User: The target is a bacterial protein containing a HicB-like antitoxin domain.

Target sequence: MGKTRAYKVIFEPAEEGGYTVYVPSLPGCISEGDTYEEALANVKEAIKGWIEVSEQFGDEIPQSDVIVDVVEISLSDEQTA

Starting nanobody, numbered sequentially: QVQLVESGGGLVQPGGRLRLSCAASGFGFGIITMQWYRQSPGTERELVAAIAIKRGPQDYGDSVKGRFTISRDNAKTTVYLEMNSLKPEDTATYYCSAFDRGAFYWGRGTQVTVSS

A model of the two together, with the target as the first chain:
């Protein structure tokens, strides 16, 4: 029923286990979890909270997001083997 | 129920520095992040910095990157904001916030004034 908004999120595995996660288009919107699934659920709640705070105080919510791409390069260091 | 108490605000000259503290109490498990926001009269409330409590990653608003540092002391359930190279435009009431189980909690704020 409600509108669905999509945000790119970045997961970073932590050395102690679990994940940290941040939302590039929403400054300060970060979260964490002991598993990927927990971190995902937590960041969804963090995004909702970030938007709620923005709307409560009249801030504009960013509409554009970052572009994530994959760049292939060729390296010629095989002679070091 | 989370209670947040800010301290450390004050009057400082341009180029100066301050350290804000926010002590959290009245809660058990569940705080995921804590944040600093600021607001001047006539402006919108602006995110300054955020930190994830268990693992420590941080993020900052663009206007303060490189000048402000957020940190935490989990043993005291306290976050800090180190503010360096302060400018008149940093003058604002600074609010501490905590995100816990789907809700944001707010402190009463501490005033920072940067003026010559």
């Amino acid at each position: 029923m409600g509108k669905t908004r999509a945000y790119k999120v970045i997961f970073e595995p932590a050395e102690e286990g679990g994940y940290t996660v941040y939302v590039p288009s929403l400054p300060g919107c970060i979260s964490e979890g002991d598993t990927y699934e927990e971190a995902l659920a937590n960041v969804k709640e963090a995004i909702k909270g970030w938007i709620e705070v923005s709307e409560q105080f009249g801030d504009e919510i960013p509409q554009s997001d970052v572009i994530v791409d994959v760049v292939e390069i060729s390296l010629s260091d095989e002679q070091t083997a | 129920q989370v209670q947040l108490v800010e301290s450390g605000g004050g009057l400082v000259q341009p180029g100066g520095r301050l350290r804000l503290s926010c002590a959290a109490s009245g809660f058990g498990f569940g705080i995921i992040t804590m944040q600093w926001y600021r607001q001047s009269p006539g402006t919108e409330r602006e995110l300054v910095a955020a930190i994830a409590i268990k693992r420590g990653p941080q993020d900052y608003g663009d206007s303060v990157k490189g000048r402000f540092t957020i940190s935490r002391d989990n043993a005291k359930t306290t976050v800090y904001l180190e503010m360096n190279s302060l400018k008149p435009e940093d003058t604002a009431t600074y609010y501490c916030s905590a995100f816990d189980r789907g809700a944001f909690y707010w402190g009463r704020g501490t005033q920072v004034t940067v003026s010559s």

All structures and binding outcomes here are computed predictions, not measurements. What does the binder edit R55N do?

Reply: Computed binding goes down. In CDR2, R55 forms salt bridges with target E32 and D34 and hydrogen bonds to the backbone of G17 and G33. Short, neutral asparagine probably cannot span this patch, though the mutant cannot be placed reliably. The starting design remains the incumbent.

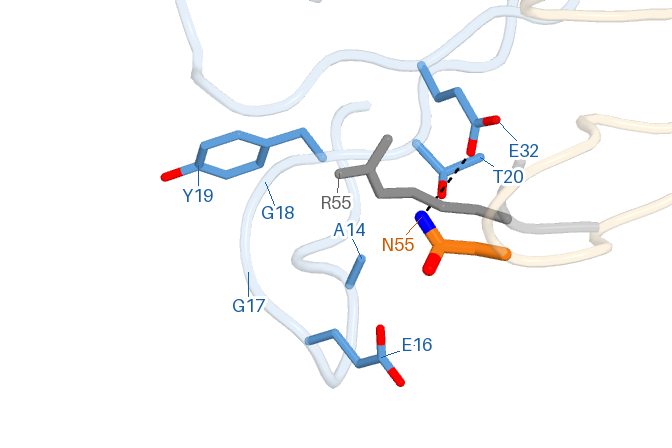
R55N is shown near target G17, T20 and E32, with the old side chain gray, the new one orange and target residues blue. Throughout, dashed lines are the polar contacts of just the one model drawn; the text follows the consensus of the predictions, so the two can differ.

User: What about A52S/K54T, in the same loop?

Reply: Predicted affinity falls. Binder A52 rests against target E32, while K54 pairs with target D34. Losing that positive charge may matter, but without a dependable model of the complex, neither edit can be singled out.

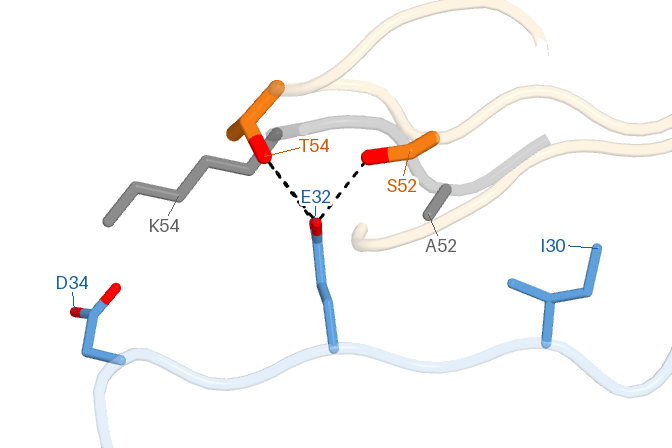
A52S/K54T is shown with target I30, E32 and D34.

User: And Q58T/F104Y?

Reply: Computed binding is essentially unchanged, so the incumbent stays. Binder position 58 gives up only a marginal contact with target I30. In CDR3, tyrosine meets target G49 and V53 just as phenylalanine does.

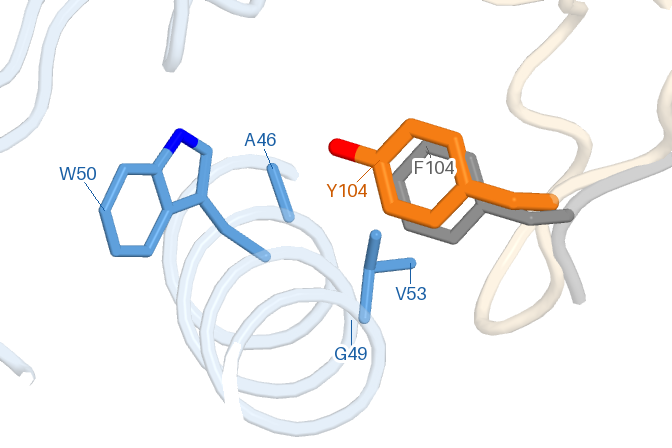
F104Y is shown beside target A46, G49, W50 and V53.

User: How does I53P/F104V fare?

Reply: It is a poorer predicted binder, with no reliable placement. The backbone of binder I53 hydrogen bonds to target E32, an arrangement proline could distort. Valine may also be too small to cover target G49 and V53.

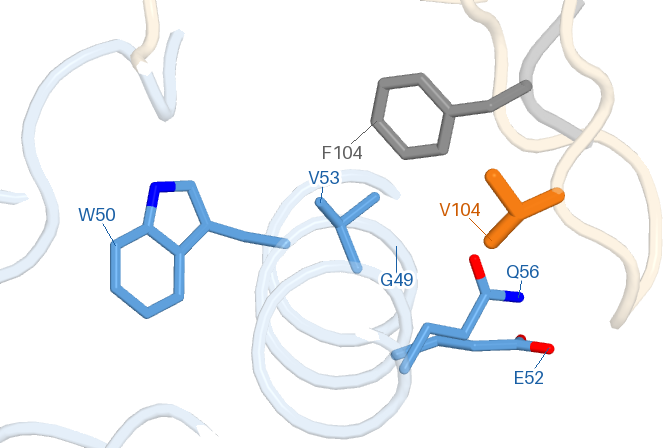
F104V is shown near target G49, W50 and V53.

User: What happens with T33S/F104Y?

Reply: Predicted affinity rises, making this mutant the incumbent. In CDR1, S33 keeps the contact with target I30 and adds a hydrogen bond to its backbone. Y104 now spreads over target A46 and W50 as well as G49 and V53. Framework Y37 trades its contact with target V53 for hydrogen bonds to W50 and the P27 backbone, while binder D59 loses its bond to target G28. Neither edit is tested alone, so the credit belongs to the pair.

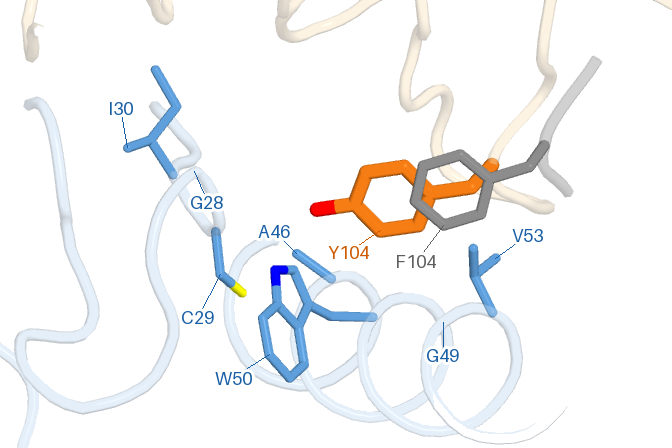
F104Y is shown with target I30, A46, G49, W50 and V53.

User: What does F99L/R101E do in CDR3?

Reply: It is predicted to diminish binding. Leucine retains target A46 but no longer reaches E45, and glutamate drops R101's hydrogen bond to target N42. A negative charge may also suit this acidic neighborhood poorly.

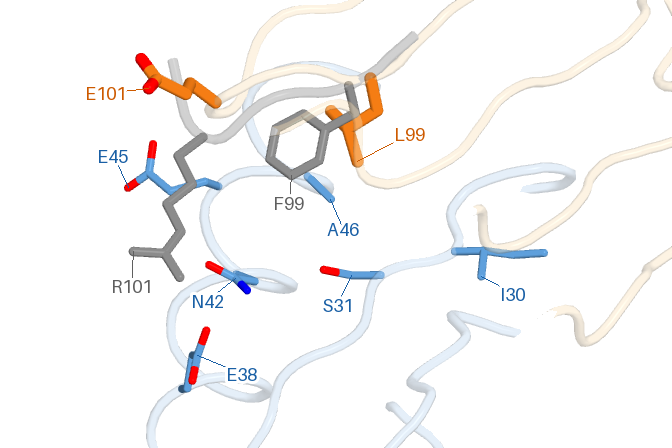
F99L/R101E is shown near target E38, N42, E45 and A46.

User: And S33F?

Reply: Computed binding goes down. Phenylalanine touches target I30 and A46 but cannot make serine's hydrogen bond, and binder Y37 loses its bond to target P27. The bulky ring may shift the interface at a cost that new bonds to target G28 do not repay.

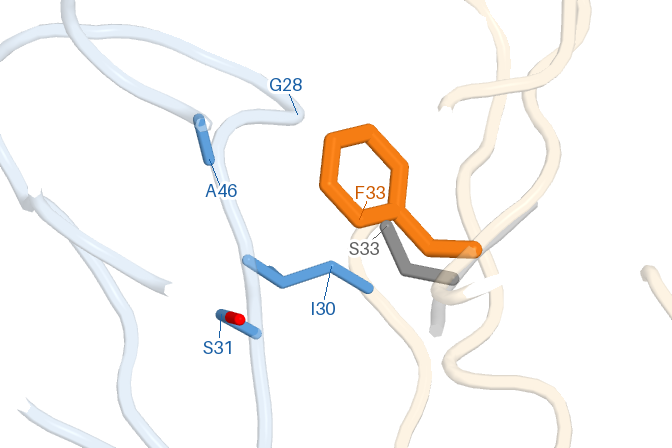
S33F is shown among target G28, I30, S31 and A46.

User: How about R55Y?

Reply: Predicted affinity holds about level, and the incumbent keeps arginine. Tyrosine forfeits the salt bridges, but hydrogen bonds to target D34, preserves the backbone bond to E32 and lies against A14, E16, G18 and Y19. Alongside R55N, this suggests that reach and surface coverage can substitute for positive charge.

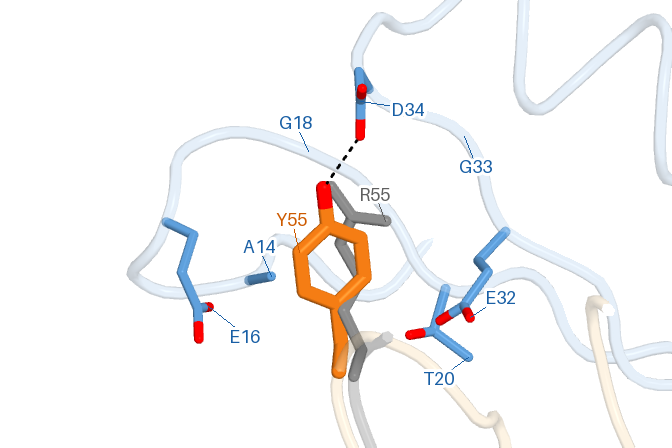
R55Y is shown with target A14, E16, G18, E32 and D34.

User: What does F99L do alone?

Reply: The mutant is a poorer predicted binder. Contact with target E45 disappears again, and binder Y104 parts from target V53. In this setting, the broader phenyl ring seems to fit the helix better.

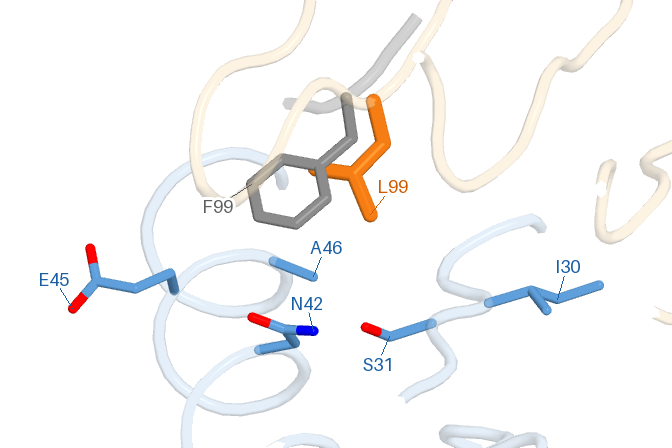
F99L is shown beside target N42, E45 and A46.

User: And P57G, in CDR2?

Reply: Computed binding goes up, and the edit joins the incumbent. Proline has no consistent target contact by this stage, whereas glycine grazes target T20, Y22 and I30, and binder R55 gains target Y19. Removing the rigid ring plausibly lets the loop settle, although binder Y37 loses its bond to target W50.

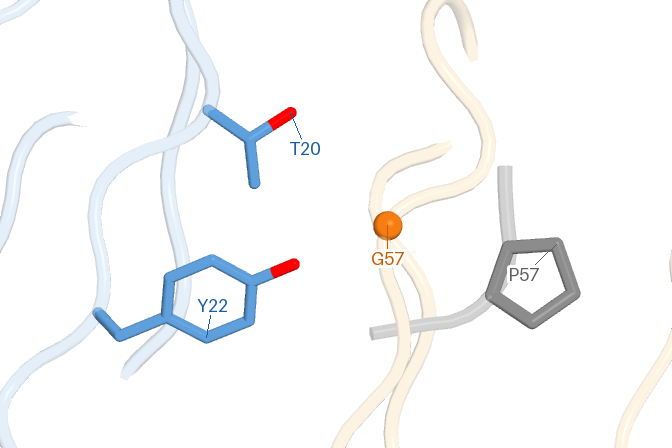
P57G is shown near target T20 and Y22.

User: What comes of A52S/G57P?

Reply: Predicted affinity falls sharply. Serine loses alanine's contact with target I30 and only skims E32, while the restored proline makes no stable contact. Binder I53, K54 and R55 all lose their backbone hydrogen bonds to target E32, suggesting that the loop slips from the target strand.

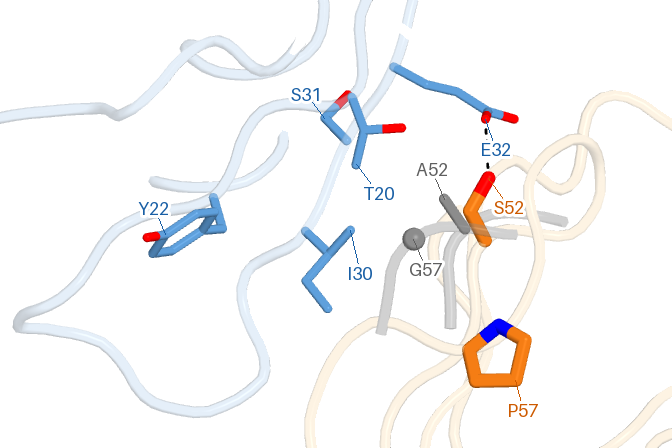
A52S/G57P is shown with target T20, Y22, I30 and E32.

User: How does F99L behave with G57 in place?

Reply: Computed binding stays about the same, and F99 is retained. Leucine still loses target E45, and binder R101 loses its links to target E38 and N42. The contacts do not explain why the edit is tolerated here.

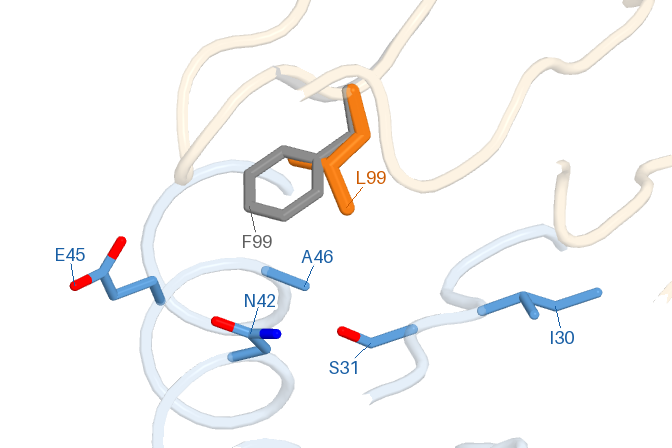
F99L is shown near target S31, N42, E45 and A46.

User: What about A52V/I53M?

Reply: The pair is predicted to boost binding and is carried into the incumbent. Valine adds target T20 and S31 to alanine's contacts with I30 and E32, while M53 preserves the backbone bond to target E32. Binder S33 loses its hold on target I30. A branched nonpolar side chain may fill the space over the strands better, but methionine's contribution cannot be separated out.

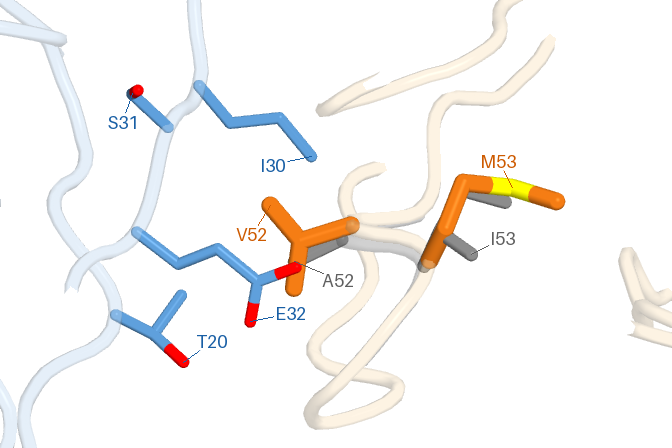
A52V/I53M is shown with target T20, I30, S31 and E32.

User: And A50P/V52A?

Reply: Computed binding goes down steeply. Proline adds contact with target G28, but alanine at binder position 52 gives up target T20, I30 and S31. Framework Y37 also loses its bond to target P27. Both thinner packing and backbone strain could contribute.

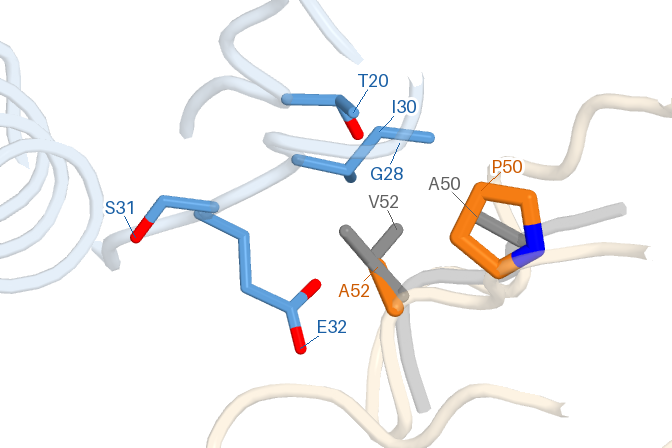
A50P/V52A is shown beside target T20, G28, I30, S31 and E32.

User: How does K54R/F99Y turn out?

Reply: It is a much poorer predicted binder. Arginine forms salt bridges with target E32 and D34, and tyrosine hydrogen bonds to the target A46 backbone. However, position 54 loses its backbone bond to target E32, position 99 loses target E45, and V52 loses target T20 and S31. The added polar contacts apparently cannot offset a disturbed fit.

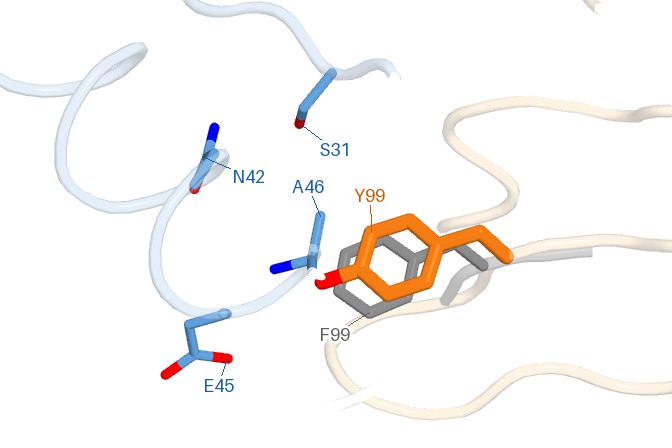
F99Y is shown with target S31, N42, E45 and A46.

User: What does I51L do?

Reply: Predicted affinity falls. Either side chain at this CDR2 position only brushes target I30, and binder S33 even regains its hydrogen bond there, so the contacts leave the decline unexplained.

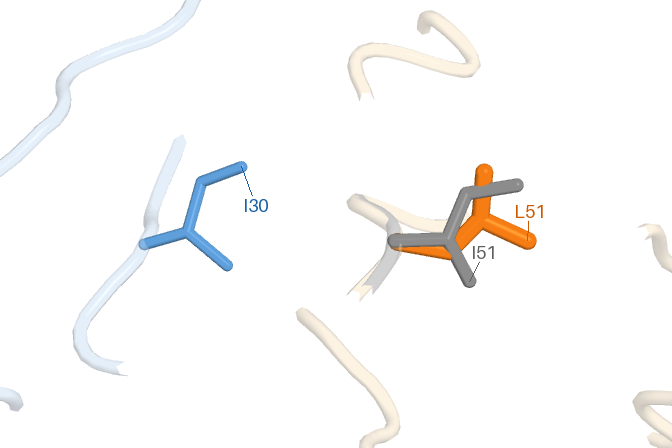
I51L is shown near target I30.

User: And Q35M/A50Y?

Reply: This mutant is predicted to diminish binding greatly. Methionine in CDR1 sits more firmly against target G28, and tyrosine maintains contact with target I30. Yet binder V52 loses target T20 and S31, and M53 loses its backbone bond to target E32. Added bulk may be levering CDR2 away.

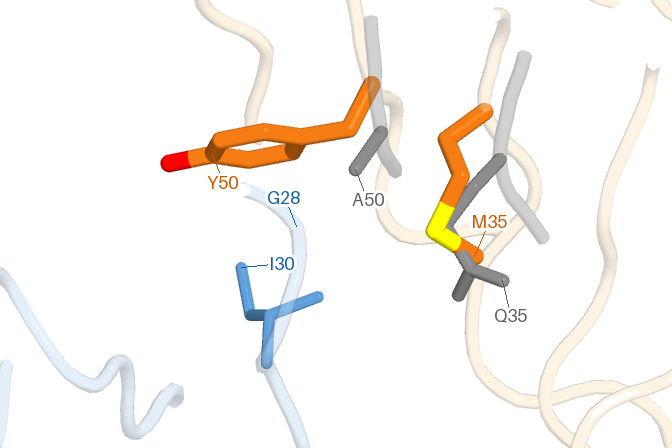
Q35M/A50Y is shown beside target G28 and I30.

User: Which design comes out best overall?

Reply: The incumbent carrying T33S/A52V/I53M/P57G/F104Y is a far better predicted binder than the start, with moderate confidence in its modelled interface.

Its sequence: QVQLVESGGGLVQPGGRLRLSCAASGFGFGIISMQWYRQSPGTERELVAAIVMKRGGQDYGDSVKGRFTISRDNAKTTVYLEMNSLKPEDTATYYCSAFDRGAYYWGRGTQVTVSS

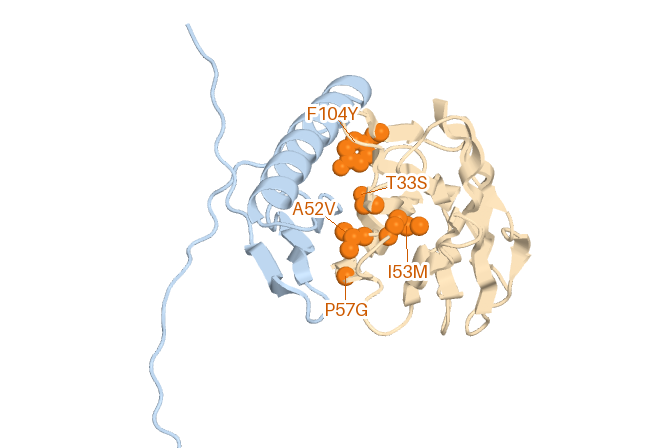
The whole complex is shown with the target pale blue, the binder pale orange and side chains that differ from the start as orange spheres.

User: What does this target want from a binder?

Reply: The predictions favor a CDR2 seated against the target strands, with the backbone of binder positions 53 to 55 hydrogen bonded to target E32. The preferred loop has small alanine at 50, compact nonpolar valine at 52, lysine at 54 facing target D34, and flexible glycine at 57. Position 55 suits a large hydrogen-bonding side chain, arginine or tyrosine.

Along the target helix, they favor aromatic rings: binder F99 against target E45 and A46, Y104 over target G49, W50 and V53, and W106 against target V53. The framework also contributes, with Y37 and L47 at the target's P27 and G28 loop, and R45 at target F57 and D59.

They disfavor a bulky ring at binder position 33, leucine at 51, asparagine at 55 and proline at 57. Paired edits also caution against proline at 50 or 53, tyrosine at 50 and serine at 52. New contacts appear to be a poor trade when they cost CDR2 its backbone hydrogen bonds.